The target was RNA polymerase subunit sigma-54.

Target sequence: MTNLNKLYTLYDVHLQKEQEVLKDLLINHLPKEYTSKVILKLANDNITVDSQTVRNTKGGISKNILVFNAIIEIAKVYKDISNRLKKNLQTTDLKNNKKQ

Starting nanobody, numbered sequentially along the chain: QVQLVESGGGLVQAGGTLKLSCAASGSISGIKVMAWYRQAPGKQRELVASITDDGGTWYADSVKGRFTISKDNAENTLYLRMNSLKPEDTAVYYCKAHKYRNGRGGQYWGQGTQVTVSS

Predicted complex (target, then binder):
């Protein structure tokens, strides 16, 4: 379970707009199976971590800027996917609807 | 210290299939990610596919739908099944392992296996 207040303190997220962005990304857009995606993303940058380190970072148990930023970037990718779905549904392309 | 040995490369016609293997040995406890890279002549080495110890996968766009990464934990062997091969897939393919232990990360490479796709 995400402890937003710990995260706000750990990463100096004090502006309400920034807090709302972080909350939205972590609560509404981070995929359930995020740990593998974060681990693979960091491995592409030659940074090796395990799944417990990723979970501890998301939970505010430990501070890790590189892992935290990777979590945020994964959540942003999934938010962009969600926004594209909304846009596609507004355009009402029958062929796309059948394949979606 | 981890030793990685690739095999299964060779010459194949376009549209063909190959299966690469990478056998891992030595101090393999703590490997968290294994990956396939490739390097074509005159190009930089590029990531093709990767897999976590719990089975999460990633693929480069150029190989999605054609290549499948997998591993056999009992045999400590990484695989790359390559279908619908194109001349553009011609490269030396390298196995890479990412090890994490005692708060320290390490990275290990195989020596590579040549894949040549003729038109």
């Amino acid at each position: 379970m995400t402890n937003l207040n710990k995260l706000y303190t750990l990463y100096d997220v004090h502006l309400q707009k920034e807090q709302e962005v972080l909350k939205d990304l972590l609560i509404n857009h981070l995929p359930k199976e995020y740990t593998s995606k974060v681990i693979l993303k960091l491995a592409n940058d030659n940074i090796t971590v395990d799944s417990q380190t990723v979970r501890n970072t998301k939970g505010g148990i430990s501070k890790n800027i590189l892992v935290f930023n990777a979590i945020i970037e994964i959540a942003k990718v999934y938010k962009d996917i969600s926004n594209r779905l909304k846009k596609n549904l507004q355009t009402t392309d029958l062929k796309n609807n059948k394949k979606q | 210290q981890v030793q990685l040995v690739e095999s299964g490369g060779g010459l194949v016609q376009a549209g063909g299939t190959l299966k690469l293997s990478c056998a891992a040995s030595g101090s393999i406890s703590g490997i968290k990610v294994m990956a396939w890279y490739r390097q074509a002549p005159g190009k930089q080495r590029e990531l093709v596919a990767s897999i976590t110890d719990d089975g999460g996968t990633w693929y480069a766009d150029s190989v999605k739908g054609r290549f499948t990464i997998s591993k056999d934990n009992a045999e400590n062997t990484l695989y790359l099944r390559m279908n619908s091969l194109k001349p553009e897939d011609t490269a030396v393919y390298y196995c890479k392992a990412h090890k994490y232990r005692n708060g320290r990360g390490g990275q290990y490479w195989g020596q590579g296996t040549q894949v040549t796709v003729s038109s």

All structures and outcomes described here were computed predictions, and none was measured in an assay.

The first step, Val33 to Gln in CDR1, yielded a binder predicted to grip the target less firmly than the starting sequence, which remained the working design. The substitution exchanged a compact hydrophobic side chain for a longer, polar one. Neither binder could be placed reliably on the target, so no particular contact accounted for the loss.

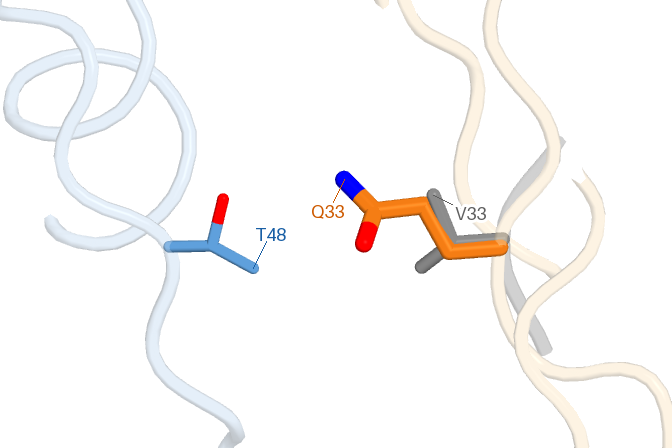
Val33 to Gln near target Thr48, with the old binder laid onto the new pose, the old side chain in gray, the new in orange and the target in blue. These views use one predicted model apiece and draw its polar contacts as dashes; the text follows the consensus of the predictions, so the two can differ.

With Ile51 to Phe in CDR2, the binder was a weaker predicted hit than the working design. Its position was uncertain both before and after. This residue usually points into the nanobody core, where an aromatic ring may have been too bulky.

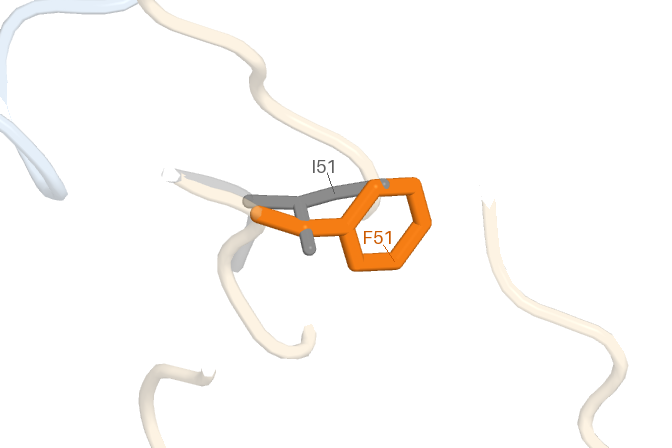
Ile51 to Phe, with the old binder overlaid on the new pose and no target residue near enough to draw.

For Thr52 to Asp, also in CDR2, predicted binding weakened relative to the working design. Aspartate removed a methyl group and introduced a charge that is costly to bury, although neither complex was defined well enough to confirm that explanation.

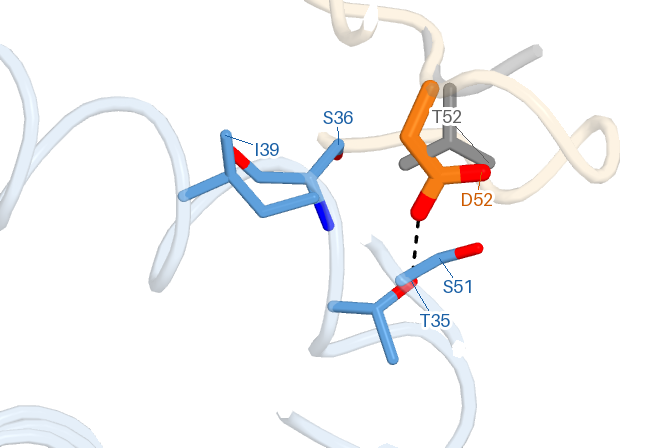
Thr52 to Asp beside target Thr35, Ser36, Ile39 and Ser51, with the old binder superposed on the new pose.

Tyr100 to Ser in CDR3 gave a binder expected to hold the target less firmly than the working design. Serine kept a hydroxyl but gave up the broad aromatic ring. Lost packing surface was a plausible cause, though neither model supplied dependable contacts.

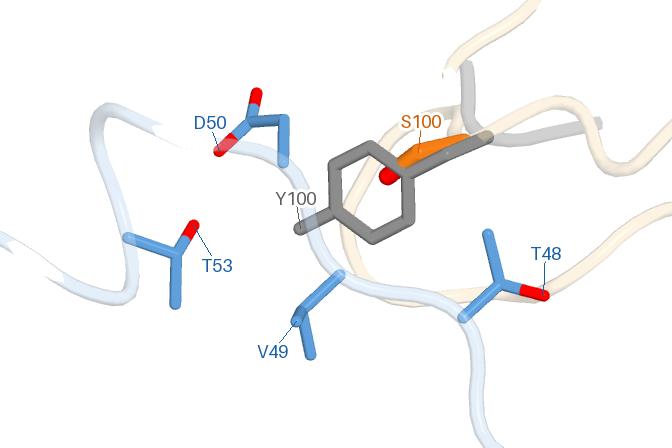
Tyr100 to Ser with target Thr48, Val49, Asp50 and Thr53.

The binder carrying both Lys32 to Arg in CDR1 and Tyr100 to Arg in CDR3 was computed to be a weaker hit than the working design. The first substitution preserved a positive charge, and the second added one in place of an aromatic ring. The binding mode stayed unresolved, and the loss could not be assigned to either alone.

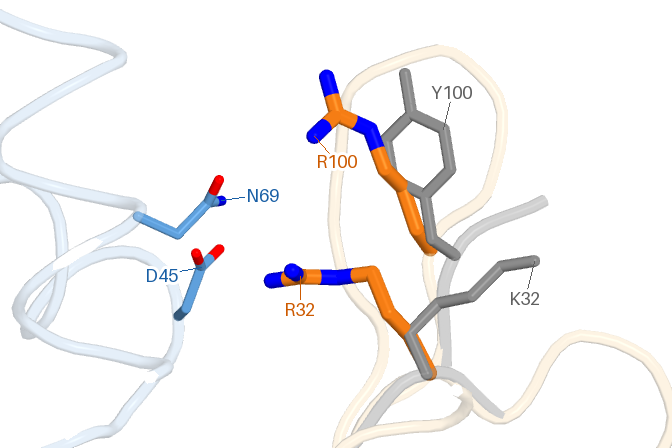
Lys32 to Arg and Tyr100 to Arg with target Asp45 and Asn69, the old binder overlaid on the new pose.

When Ser50 to Leu in CDR2 was combined with Gln107 to Glu in CDR3, modelled binding fell below that of the working design. Both substitutions removed a side-chain hydrogen bond donor, one adding hydrophobic bulk and the other a negative charge. No trustworthy arrangement of the chains emerged to show which mattered.

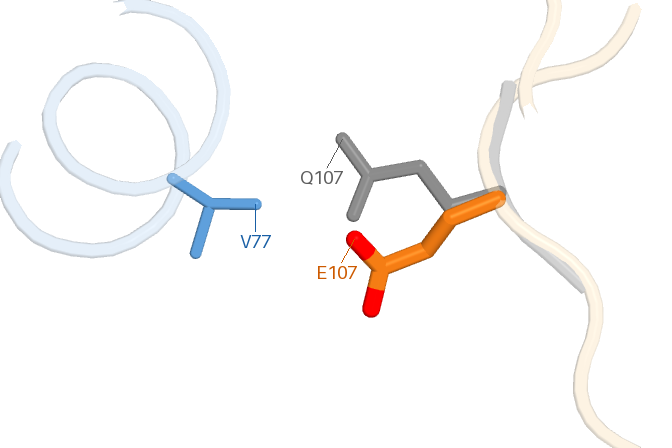
Gln107 to Glu near target Val77, with the old binder laid onto the new pose.

Gly105 to Asn in CDR3 yielded a binder predicted to grip about as firmly as the working design. Whereas the glycine version had no settled position, Asn105 lay against target Thr48 and formed hydrogen bonds with its backbone and side chain. These plausible contacts brought no net advantage, and the substitution was not carried forward.

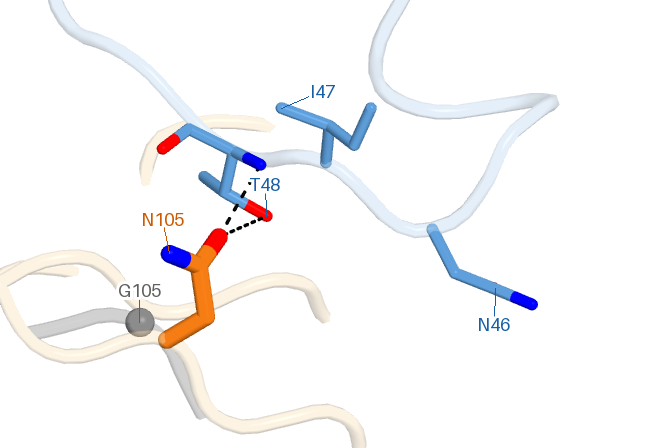
Gly105 to Asn beside target Asn46, Ile47 and Thr48.

With Val33 to Met in CDR1, the binder was a weaker predicted hit than the working design, and neither version docked convincingly. Methionine preserved hydrophobic character, yet lost ground as glutamine had. Since both are long and flexible, the two results suggested a preference for a short, branched side chain here.

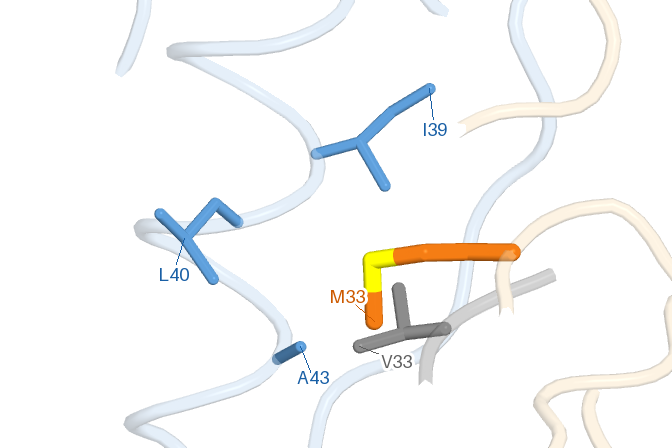
Val33 to Met with target Ile39, Leu40 and Ala43.

For Lys96 to Thr, at the base of CDR3, computed binding weakened relative to the working design. Threonine lacks both the charge of lysine and its reach toward polar partners. Either might have mattered, but the complexes were too uncertain to tell.

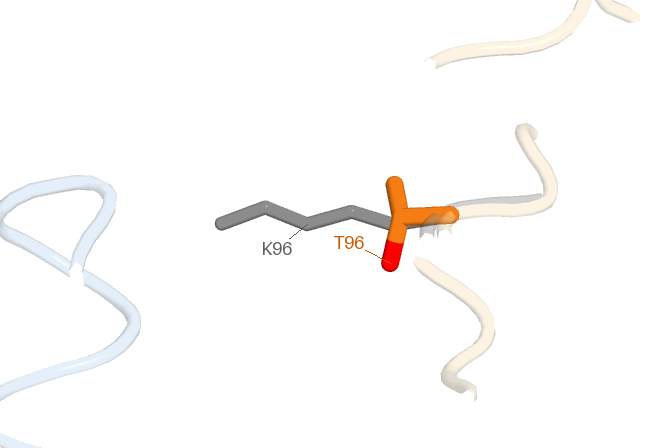
Lys96 to Thr, with the old binder superposed on the new pose and no target residue close enough to show.

His98 to Leu together with Lys99 to His, both in CDR3, produced a binder expected to grip less firmly than the working design. The pair removed a hydrogen-bonding ring at one position and a long, charged side chain at the next. Their effects were not separable, and there were no reliable contacts to compare.

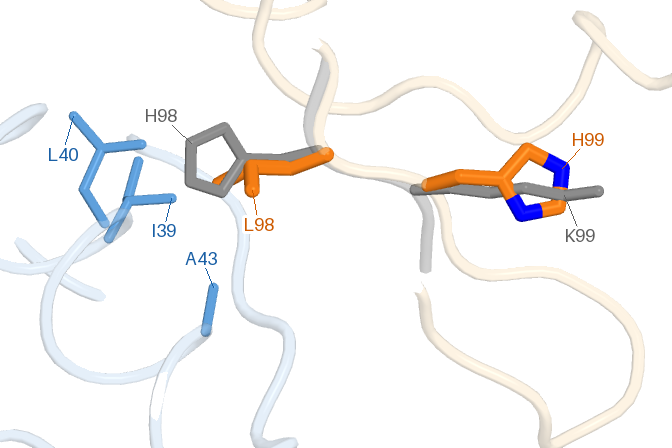
His98 to Leu and Lys99 to His with target Ile39, Leu40 and Ala43, the old binder laid onto the new pose.

The binder with Thr52 to Leu and Gly56 to Ser, both in CDR2, was modelled as a weaker hit than the working design. Leucine added bulk, while serine introduced a hydroxyl and restricted the backbone. With the orientation on the target still undetermined, either substitution could have been responsible, and the starting sequence was again retained.

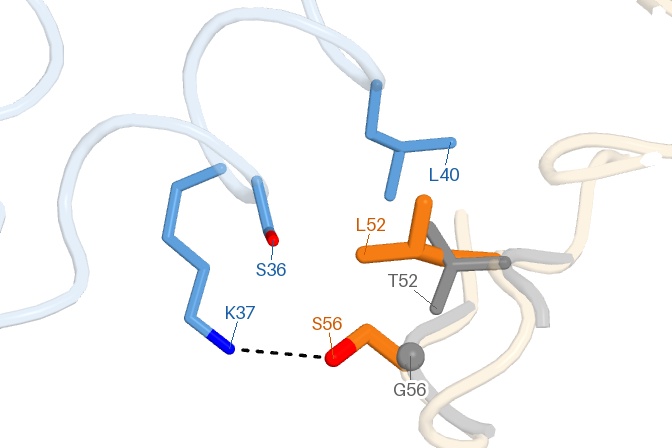
Thr52 to Leu and Gly56 to Ser near target Ser36, Lys37 and Leu40, with the old binder overlaid on the new pose.

For Lys32 to Leu in CDR1, predicted binding improved, and this variant became the working design. The previously ill-defined complex now had a definite arrangement, in which Leu32 rested against Asp50 in a target loop. Charge alone would have recommended lysine beside an aspartate. Exposed salt bridges often contribute little, however, and the less flexible leucine may have offered a better packing surface.

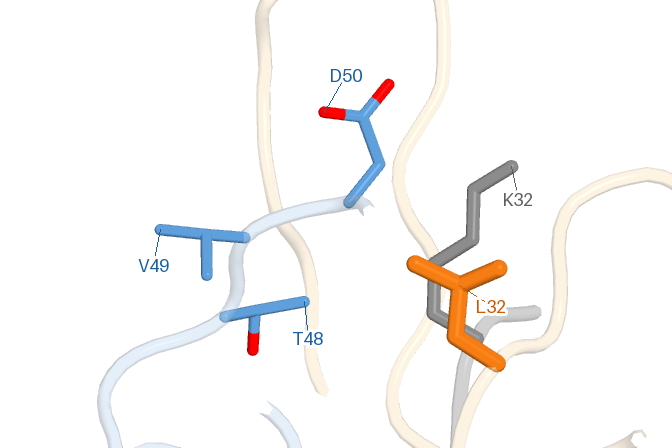
Lys32 to Leu beside target Thr48, Val49 and Asp50.

Lys99 to Arg in CDR3 yielded a binder predicted to grip more firmly than the working design, and it was carried forward with Leu32. The substitution kept the positive charge but spread it over a flat guanidinium group. Both side chains only grazed target Thr48, so the contacts did not explain the gain.

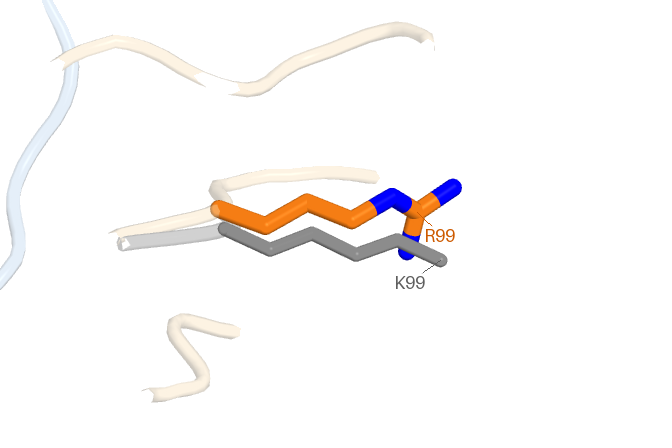
Lys99 to Arg, with no target residue near enough to appear.

With Ile28 to Thr in CDR1 and Gly56 to Val in CDR2, the binder was a far stronger predicted hit, and both substitutions entered the working design. Residue 28 made no consistent contact with the target in either form. Gly56 had only brushed target Leu40, whereas Val56 nestled against Ser36, Lys37 and Leu40 on a target helix. Binder Thr52 also gained packing against Ser36. Valine would suit the nonpolar surface offered by a leucine and the stem of a lysine, but because the substitutions arrived together, a contribution from Thr28 could not be excluded.

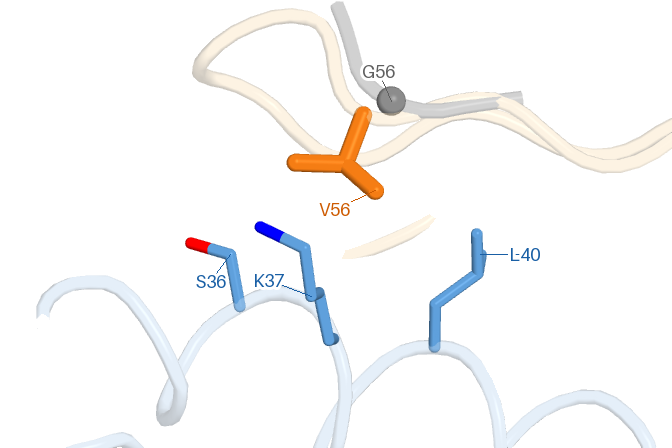
Gly56 to Val with target Ser36, Lys37 and Leu40.

For Val56 to Asp in CDR2, computed binding weakened sharply relative to the working design, which kept its valine. The packing against target Ser36, Lys37 and Leu40 disappeared, as did a hydrogen bond from binder Asp54 to target Ser36. Asp56 instead formed a hydrogen bond with target Thr35 and a salt bridge with target Arg55. These polar contacts apparently could not replace what was lost, which supported the value of a nonpolar side chain at position 56.

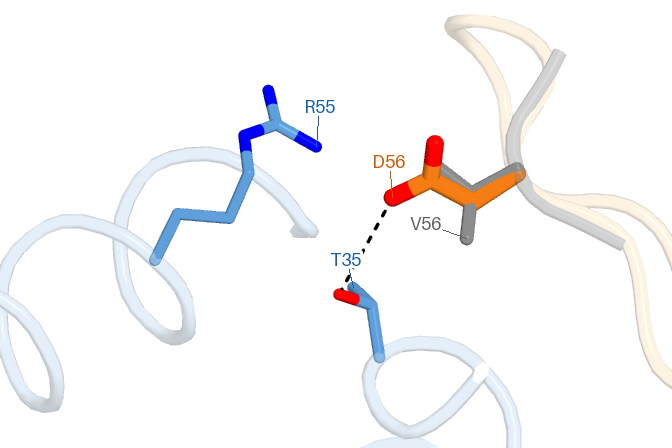
Val56 to Asp with target Thr35 and Arg55, the old binder superposed on the new pose.

Ser50 to Gly in CDR2 gave a binder expected to grip far less firmly than the working design, and it was not retained. Ser50 had formed a hydrogen bond with target Asn44, while glycine made only glancing contact with target Leu40. A hydrogen bond between binder Gln107 and target Thr48 was also lost. The small hydroxyl group therefore seemed to help align the interface beyond its own neighbourhood.

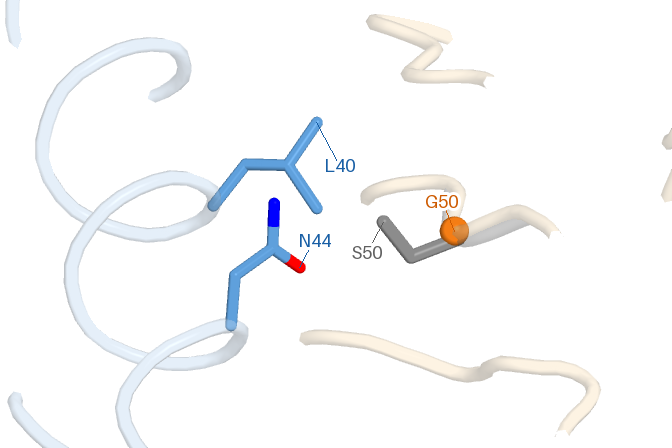
Ser50 to Gly near target Leu40 and Asn44.

The binder with Gly105 to Leu in CDR3 was a far weaker predicted hit than the working design, which kept its glycine. Gly105 had scarcely reached target Thr48, and leucine pressed against it, so the local contacts did not account for the loss. Asparagine had been tolerated here, albeit in the starting sequence. Glycine and asparagine both adopt turn conformations that leucine disfavors, which made strain in the loop one possible explanation.

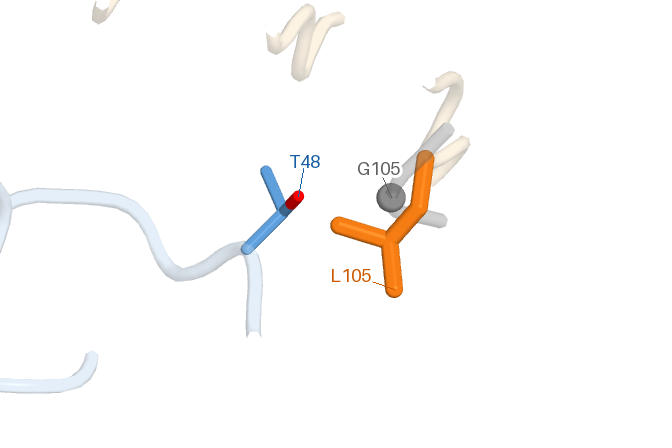
Gly105 to Leu beside target Thr48.

The best design overall combined Ile28 to Thr, Lys32 to Leu, Gly56 to Val and Lys99 to Arg. It was predicted to bind far better than the starting nanobody, and its interface was modelled with confidence.

Final sequence: QVQLVESGGGLVQAGGTLKLSCAASGSTSGILVMAWYRQAPGKQRELVASITDDGVTWYADSVKGRFTISKDNAENTLYLRMNSLKPEDTAVYYCKAHRYRNGRGGQYWGQGTQVTVSS

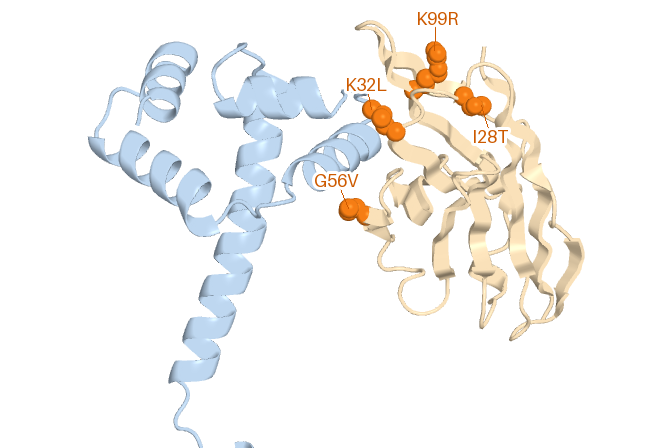
The whole final complex, with the target in pale blue, the binder in pale orange and the side chains that differ from the start as orange spheres.

Taken together, the predictions favored a binder that covered the target helix from Ser36 to Asn44 with mostly compact side chains. Binder Val33 lay against target Leu40 and Ala43, Thr52 against Ser36 and Leu40, and Val56 against Ser36, Lys37 and Leu40. Short polar groups flanked this patch, with hydrogen bonds from binder Asp54 to target Ser36 and from binder Ser50 to target Asn44, which framework Leu47 also touched.

Along the adjoining target loop, the predictions favored hydrogen-bonding side chains backed by broad packing surfaces. Binder Lys96 bonded to target Asn46, Gln107 to Thr48 and the Asn46 backbone, and His98 to Thr48 while also resting on Ala43. Binder Tyr100 covered target Thr48, Val49 and Asp50, and Leu32 added nonpolar contact with Asp50. Arginine was preferred to lysine at binder position 99, for no evident interfacial reason.

The predictions argued against longer side chains at binder position 33, phenylalanine at 51, aspartate at 52 or 56, leucine at 105, and the shortening of Ser50, Lys96 or Tyr100. A new hydrogen bond or salt bridge was not sufficient in itself, and the favored design paired close nonpolar packing around target Leu40 with intact polar contacts to Ser36, Asn44, Asn46 and Thr48.